Editing a nanobody against ribonuclease VapC

The target is the bacterial ribonuclease VapC: MRFIDTNVLLYAISRDRHEREKGRRANEILADRDLAVSVQVLQEFYVQATRSSRPDPISHEQAVGLVESFMRFPVAPITAELMLAAFATGRRFRVSYWDAAILEAARSLGCDVVLSEDLSTDENYAGVRVVNPFAAKE

The starting nanobody, numbered sequentially along its chain, is: QWQLVESGGGLVQAGGSLRLSCTASGFGDDISVMGWYRQTAGNEREWVAFIFGDAPTAYADSVKGRFTISRDNAKNTVYLQMNSLKPEDTAVYYCAADTYDDPDVIHWGQGTPVTVSS

Here is the predicted structure of the unmutated complex.
Amino acid sequence: MRFIDTNVLLYAISRDRHEREKGRRANEILADRDLAVSVQVLQEFYVQATRSSRPDPISHEQAVGLVESFMRFPVAPITAELMLAAFATGRRFRVSYWDAAILEAARSLGCDVVLSEDLSTDENYAGVRVVNPFAAKE
Amino acid sequence: QWQLVESGGGLVQAGGSLRLSCTASGFGDDISVMGWYRQTAGNEREWVAFIFGDAPTAYADSVKGRFTISRDNAKNTVYLQMNSLKPEDTAVYYCAADTYDDPDVIHWGQGTPVTVSS
Repeated sequence: MRFIDTNVLLYAISRDRHEREKGRRANEILADRDLAVSVQVLQEFYVQATRSSRPDPISHEQAVGLVESFMRFPVAPITAELMLAAFATGRRFRVSYWDAAILEAARSLGCDVVLSEDLSTDENYAGVRVVNPFAAKE
Repeated sequence: QWQLVESGGGLVQAGGSLRLSCTASGFGDDISVMGWYRQTAGNEREWVAFIFGDAPTAYADSVKGRFTISRDNAKNTVYLQMNSLKPEDTAVYYCAADTYDDPDVIHWGQGTPVTVSS
């Protein structure tokens, strides 16, 4: 099971010509059923997708509908236990709290891979590996 | 030359079902999202549903649980399955496509009328 970071979801709904290939790739990834997200990812998606400064904002109703569609995947909740684990992970690997929370959400669901453009690729965070699905093929 | 060709509209009794189709051609791989809008006389077009690729979907609150959008990539066709139809679903239904090359322009089909009688 692979965990999906917020940037993958945003590429999937992008209408920016410079993001065409990433948009296609994101939609290919989202056709897989063996995926997971967290409440944090869905919250970030809603805020960023509806932000008026975004070049292609979507409506509140559209964003809520997409969040509901993404809830077909397992969704890690935000808990005090997750928060405490994220504090430790952030210190251990010297990553931001929000990145550590993504890693711990993935771990809590038994994901061994996080798909993200923004986290360091090919790093192993105590059994969770970050892969950039948009990186150029060798 | 691109085209969006709708079909499947018509007259149906309340509680009935219809399936709309929209076939896209001439876009290559340029479509980012396809969807359905509807319009009643004297009003603006309202969003009904959209699909990104063949997986992320969303629906307007007024149609959730009754309408289903899907896509057949082999035929480059998007469908709207409309169940439990109500008189307030009476409208002209338009297929819409957004493209990467022209992101500020919604590409519209000709529209297919749907009438739901009480």

Nothing here is measured in a lab: all structures and outcomes are computed predictions.

Round 1 makes F50→H in the binder's CDR2 loop and Y100→S in CDR3. F50 rests on target Q62 and L66, and Y100 lies against target R15, R17 and R20. The variant scores far below the starting design, which remains the template for further edits. The binder can no longer be placed reliably. Both edits trade a large aromatic surface for something smaller and more polar, so lost packing at either site could be responsible.

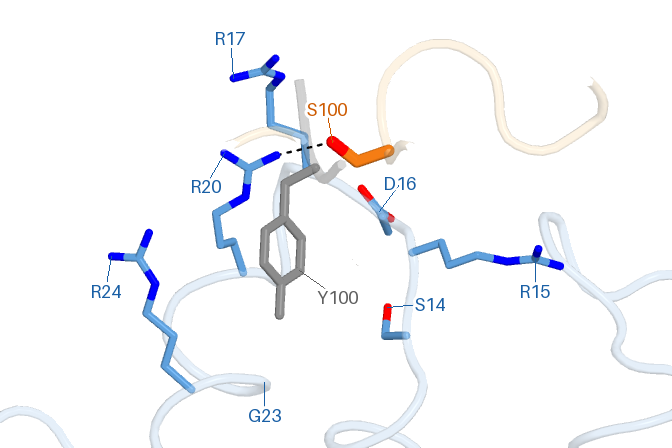
Y100→S near target R15, R17 and R20, with the old side chain gray, the new one orange and target residues blue. These views use one predicted model apiece and draw its polar contacts as dashes; only those that persist from model to model count as bonds in the text.

Round 2 tries G53→L in CDR2, where glycine only grazes target N27. The edit is predicted to be helpful and joins the template. Leucine lies against target R24 and N27, and binder A55 gains contact with target L30, although binder F52 leaves target L66. The added side chain probably covers helix surface that glycine leaves bare.

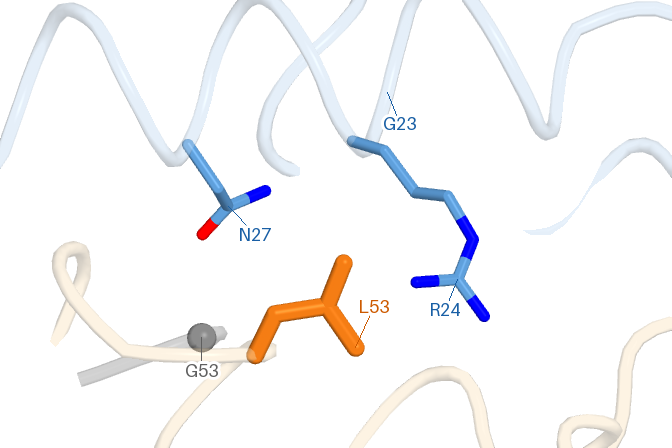
G53→L beside target G23, R24 and N27.

Round 3 pairs A55→G with Y100→R. The CDR2 alanine touches target L30, while the tyrosine meets target R15, R17 and R20. The result is a much poorer predicted binder, with no dependable pose. An arginine among arginines could be repelled, and glycine could loosen CDR2, but this pair cannot separate the two effects.

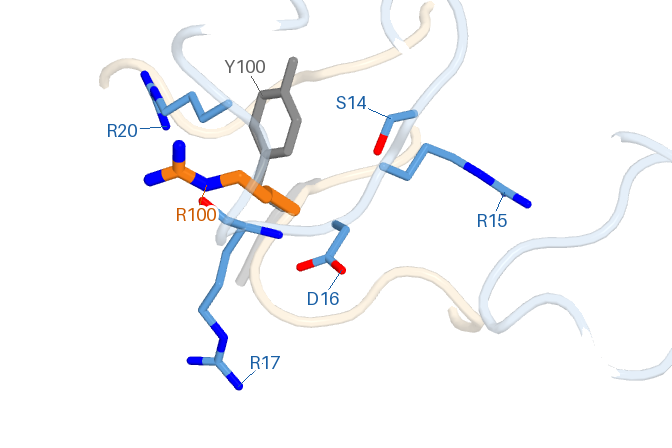
Y100→R, overlaid on the earlier design's pose, near target R15, R17 and R20.

Round 4 combines L53→I, at the contact with target R24 and N27, and Y100→W, against target R15, R17 and R20. Together they are predicted to be very harmful. Both new residues keep those partners, and I53 adds a backbone hydrogen bond to target N27, so the contacts do not explain the drop. Isoleucine's earlier branch or tryptophan's larger ring may fit awkwardly.

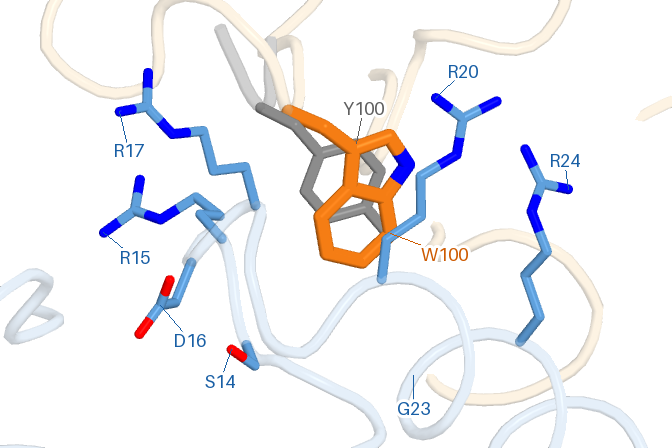
Y100→W among target R15, R17 and R20.

Round 5 makes A55→G alone, removing the methyl group that touches target L30. This scores far below the template. Glycine only brushes target R72 and the pose shifts, with binder L53 leaving target R24 and binder D98 no longer packing against target R15. Alanine probably both anchors and stiffens the loop. This edit could account for the drop in round 3, leaving the effect of Y100→R unknown.

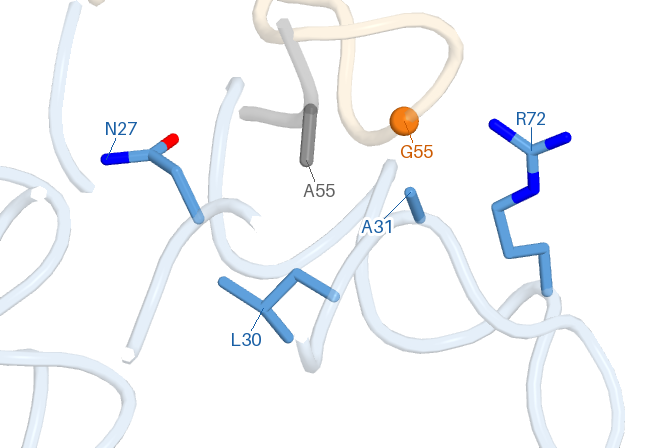
A55→G near target N27, L30, A31 and R72.

Round 6 introduces T57→Y in CDR2 and P103→I in CDR3. The threonine skims target G65, L66 and S69, and the proline hardly reaches target R15. This is a better predicted binder, and both edits are carried forward. Y57 lies against target S69 and R72, with a backbone hydrogen bond to S69, while I103 meets target R15, P55 and D56. Binder A55 also gains backbone hydrogen bonds to target N27 and R72. Either larger side chain may help by turning a glancing contact into a close one.

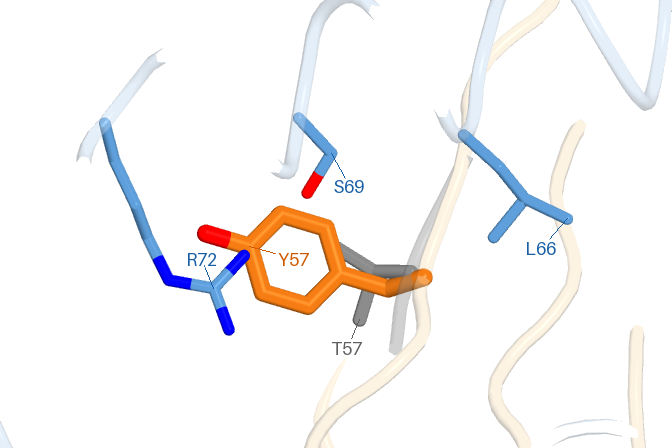
T57→Y beside target L66, S69 and R72.

Round 7 makes Y57→N, replacing the ring against target S69 and R72, and D101→E, lengthening the CDR3 side chain that forms a salt bridge with target R17. The pair is predicted to be harmful. N57 makes only faint contact with the target helix, and E101 scarcely reaches target R17. Either loss could matter, and keeping a charge evidently does not guarantee keeping its salt bridge.

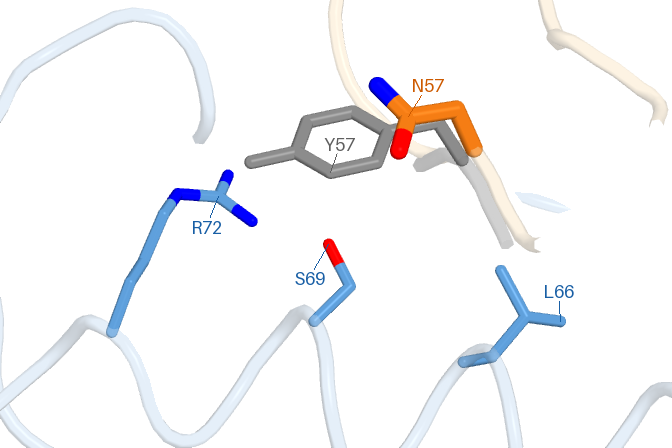
Y57→N near target L66, S69 and R72.

Round 8 tries D30→S in CDR1 with the reversion Y57→T. D30 pairs with target R17, and Y57 rests on target S69 and R72. The variant scores below the template. Serine loses the salt bridge, while threonine keeps the backbone hydrogen bond to target S69 without the ring's packing. Binder A55 also loses its backbone hydrogen bonds. The tyrosine may support the surrounding loop, though the lost charge could contribute too.

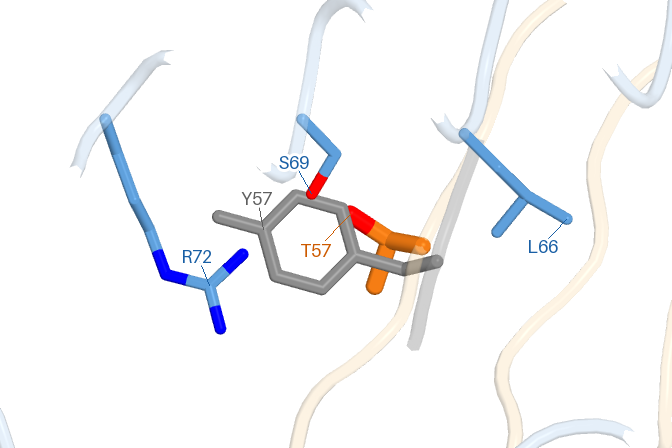
Y57→T alongside target L66, S69 and R72.

In round 9, A58→S adds a hydroxyl to a CDR2 residue seated on target G65 and L66. The edit is predicted to be harmful. Serine keeps that packing and hydrogen bonds to the target backbone at Q62 and L66, while binder A55 loses its bond to target R72. The new bonds may not repay the cost of stripping water from a hydroxyl in a snug site.

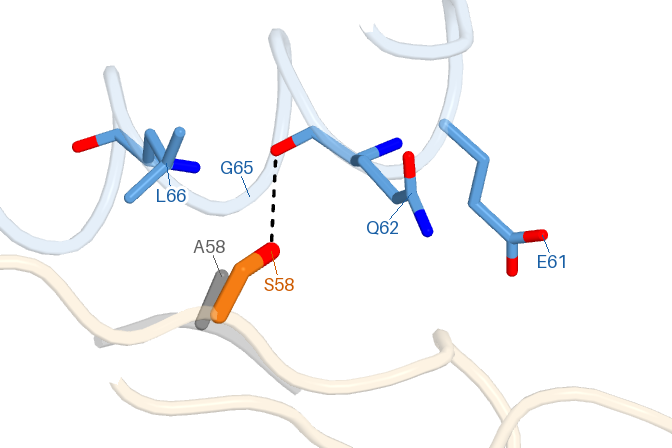
A58→S against target Q62, G65 and L66.

Round 10 makes the reversion I103→P, where isoleucine touches target R15, P55 and D56. It is predicted to be harmless, scoring about level with the template, which keeps I103. Proline retains only a light touch on target R15. The isoleucine's contacts therefore seem dispensable, which points to Y57 as the likely source of the gain in round 6.

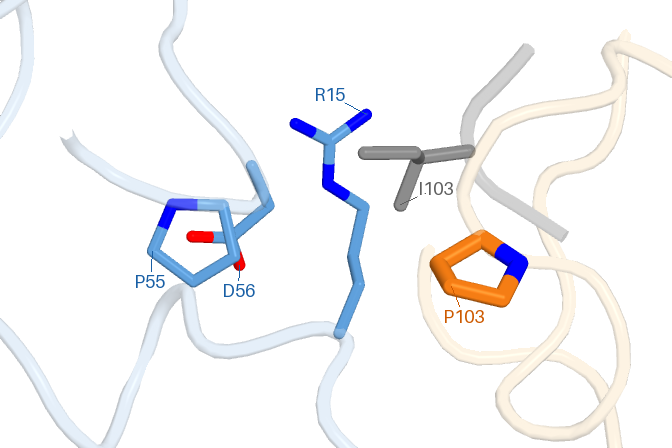
I103→P near target R15, P55 and D56.

Round 11 combines A55→N with D101→K. A55 touches target L30 and makes backbone hydrogen bonds to target N27 and R72, while D101 pairs with target R17. The design is a poorer predicted binder. N55 stays against the leucine but loses those bonds, and K101 finds no lasting partner. Repulsion from the target's arginines is plausible, as is a poor fit for the larger, polar asparagine.

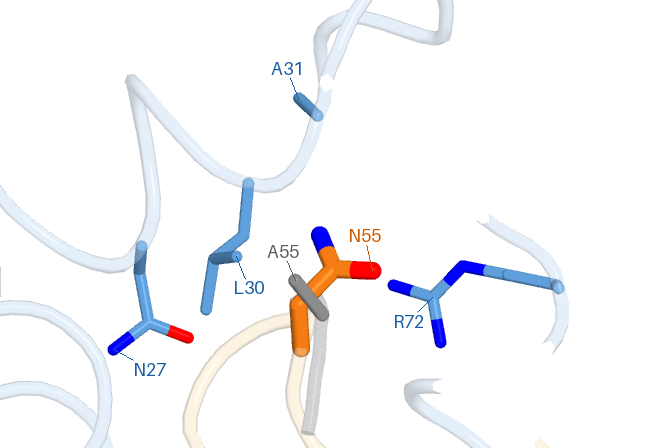
A55→N beside target N27, L30 and R72.

Round 12 makes S32→V in CDR1 and D54→I in CDR2. The serine touches target R15, and the aspartate has a backbone hydrogen bond to target N27. The variant scores above the template and replaces it. V32 keeps the serine's contact, and I54 keeps the bond while adding packing against target N27 and E28. Swapping a negative charge near that glutamate for nonpolar surface may explain the gain, but neither edit is tested alone.

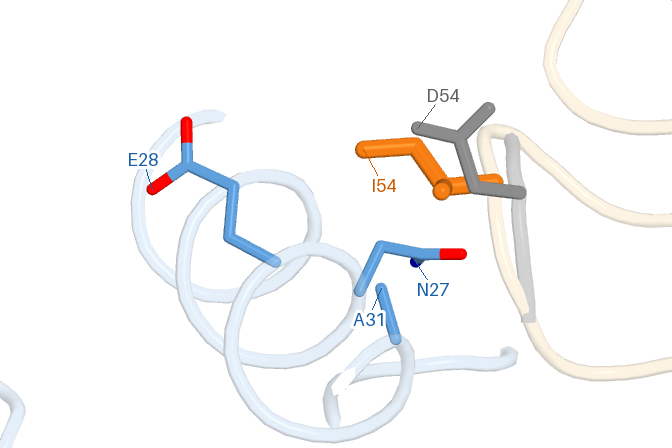
D54→I next to target N27, E28 and A31.

Round 13 tries A55→L with D101→T. A55 contacts target N27 and L30, while D101 forms a salt bridge with target R17 and hydrogen bonds to the target backbone at R15 and R17. These edits are predicted to be harmful. Leucine preserves the alanine's contacts, but threonine only grazes R17. Losing the aspartate's network is the more visible explanation, although crowding by leucine remains possible.

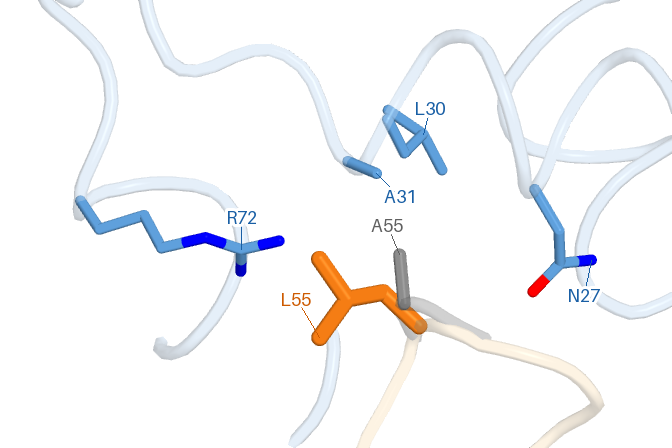
A55→L near target N27, L30 and A31.

Round 14 enlarges two CDR2 residues through F50→Y and A58→V. F50 lies on target Q62 and L66, and A58 on target G65 and L66. The variant scores far below the template. V58 keeps its partners, but Y50 loses target L66, and binder framework residue W47 loses target Q62. This closely fitted patch probably has little room for extra bulk from one or both edits.

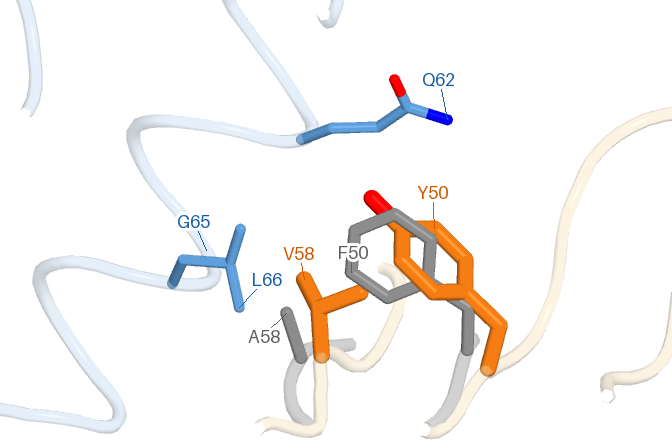
A58→V and F50→Y against target Q62, G65 and L66.

Round 15 pairs L53→H with Y100→T. The leucine covers target R24 and N27, and the tyrosine spans target R15, D16, R17 and R20. A poorer predicted binder results. H53 loses R24, T100 reaches only R17 and R20, and binder D101 loses its hydrogen bonds to the target backbone. Reduced packing at either site may be the cause, and the ring may also help position its neighbor.

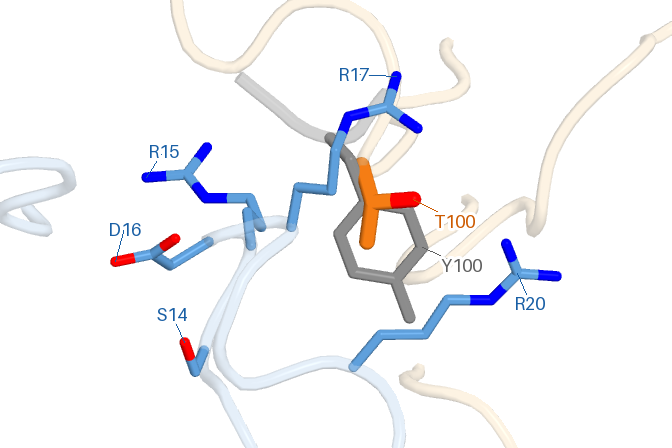
Y100→T beside target R15, D16, R17 and R20.

Round 16 introduces V32→Y, at a contact with target R15, and P56→I, where CDR2 sits on target A12 and I13. The combination is predicted to be harmful. Y32 spreads over target I13, S14 and R15, and I56 meets target A12, L30 and F70. However, target R15 loses its salt bridge with binder D98 and its backbone bond with binder D101. The new bulk may displace more valuable contacts, or the loop may miss proline's rigidity.

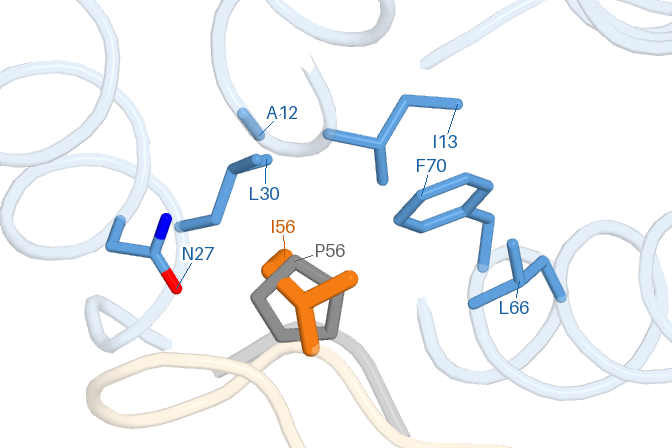
P56→I among target A12, I13, L30 and F70.

Round 17 makes Y100→F, removing the hydroxyl from the ring against target R15, D16, R17 and R20. The edit is predicted to be harmless but brings no clear gain, so the template keeps tyrosine. Phenylalanine holds the same contacts, suggesting that the ring does the work.

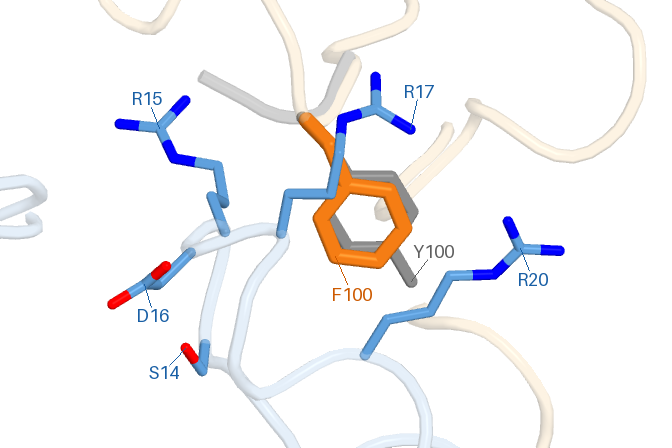
Y100→F near target R15, D16, R17 and R20.

The best design carries S32→V, G53→L, D54→I, T57→Y and P103→I, and is a far better predicted binder than the start: QWQLVESGGGLVQAGGSLRLSCTASGFGDDIVVMGWYRQTAGNEREWVAFIFLIAPYAYADSVKGRFTISRDNAKNTVYLQMNSLKPEDTAVYYCAADTYDDIDVIHWGQGTPVTVSS

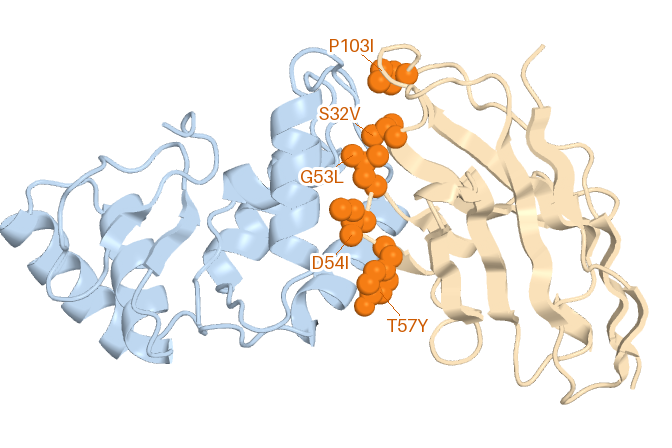
The final complex, with the target pale blue, the binder pale orange and side chains that differ from the start as orange spheres.

Against this target, the predictions favor a CDR2 that covers the helices with nonpolar and aromatic side chains: L53 and I54 along target R24, N27 and E28, and Y57 against target S69 and R72. They favor alanine at binder positions 55, over target L30, and 58, over target G65 and L66. Binder F50 and P56 are best retained, though that evidence comes from paired edits.

Around target R15, R17 and R20, the predictions favor tyrosine or phenylalanine at binder position 100, with acidic partners such as binder D30, D98 and D101. Binder position 103 accepts either isoleucine or proline. The clearest things to avoid are glycine at 55 and serine at 58. Paired edits also caution against enlarging 50 and 58, replacing D101, or adding contacts at the expense of existing salt bridges and backbone hydrogen bonds.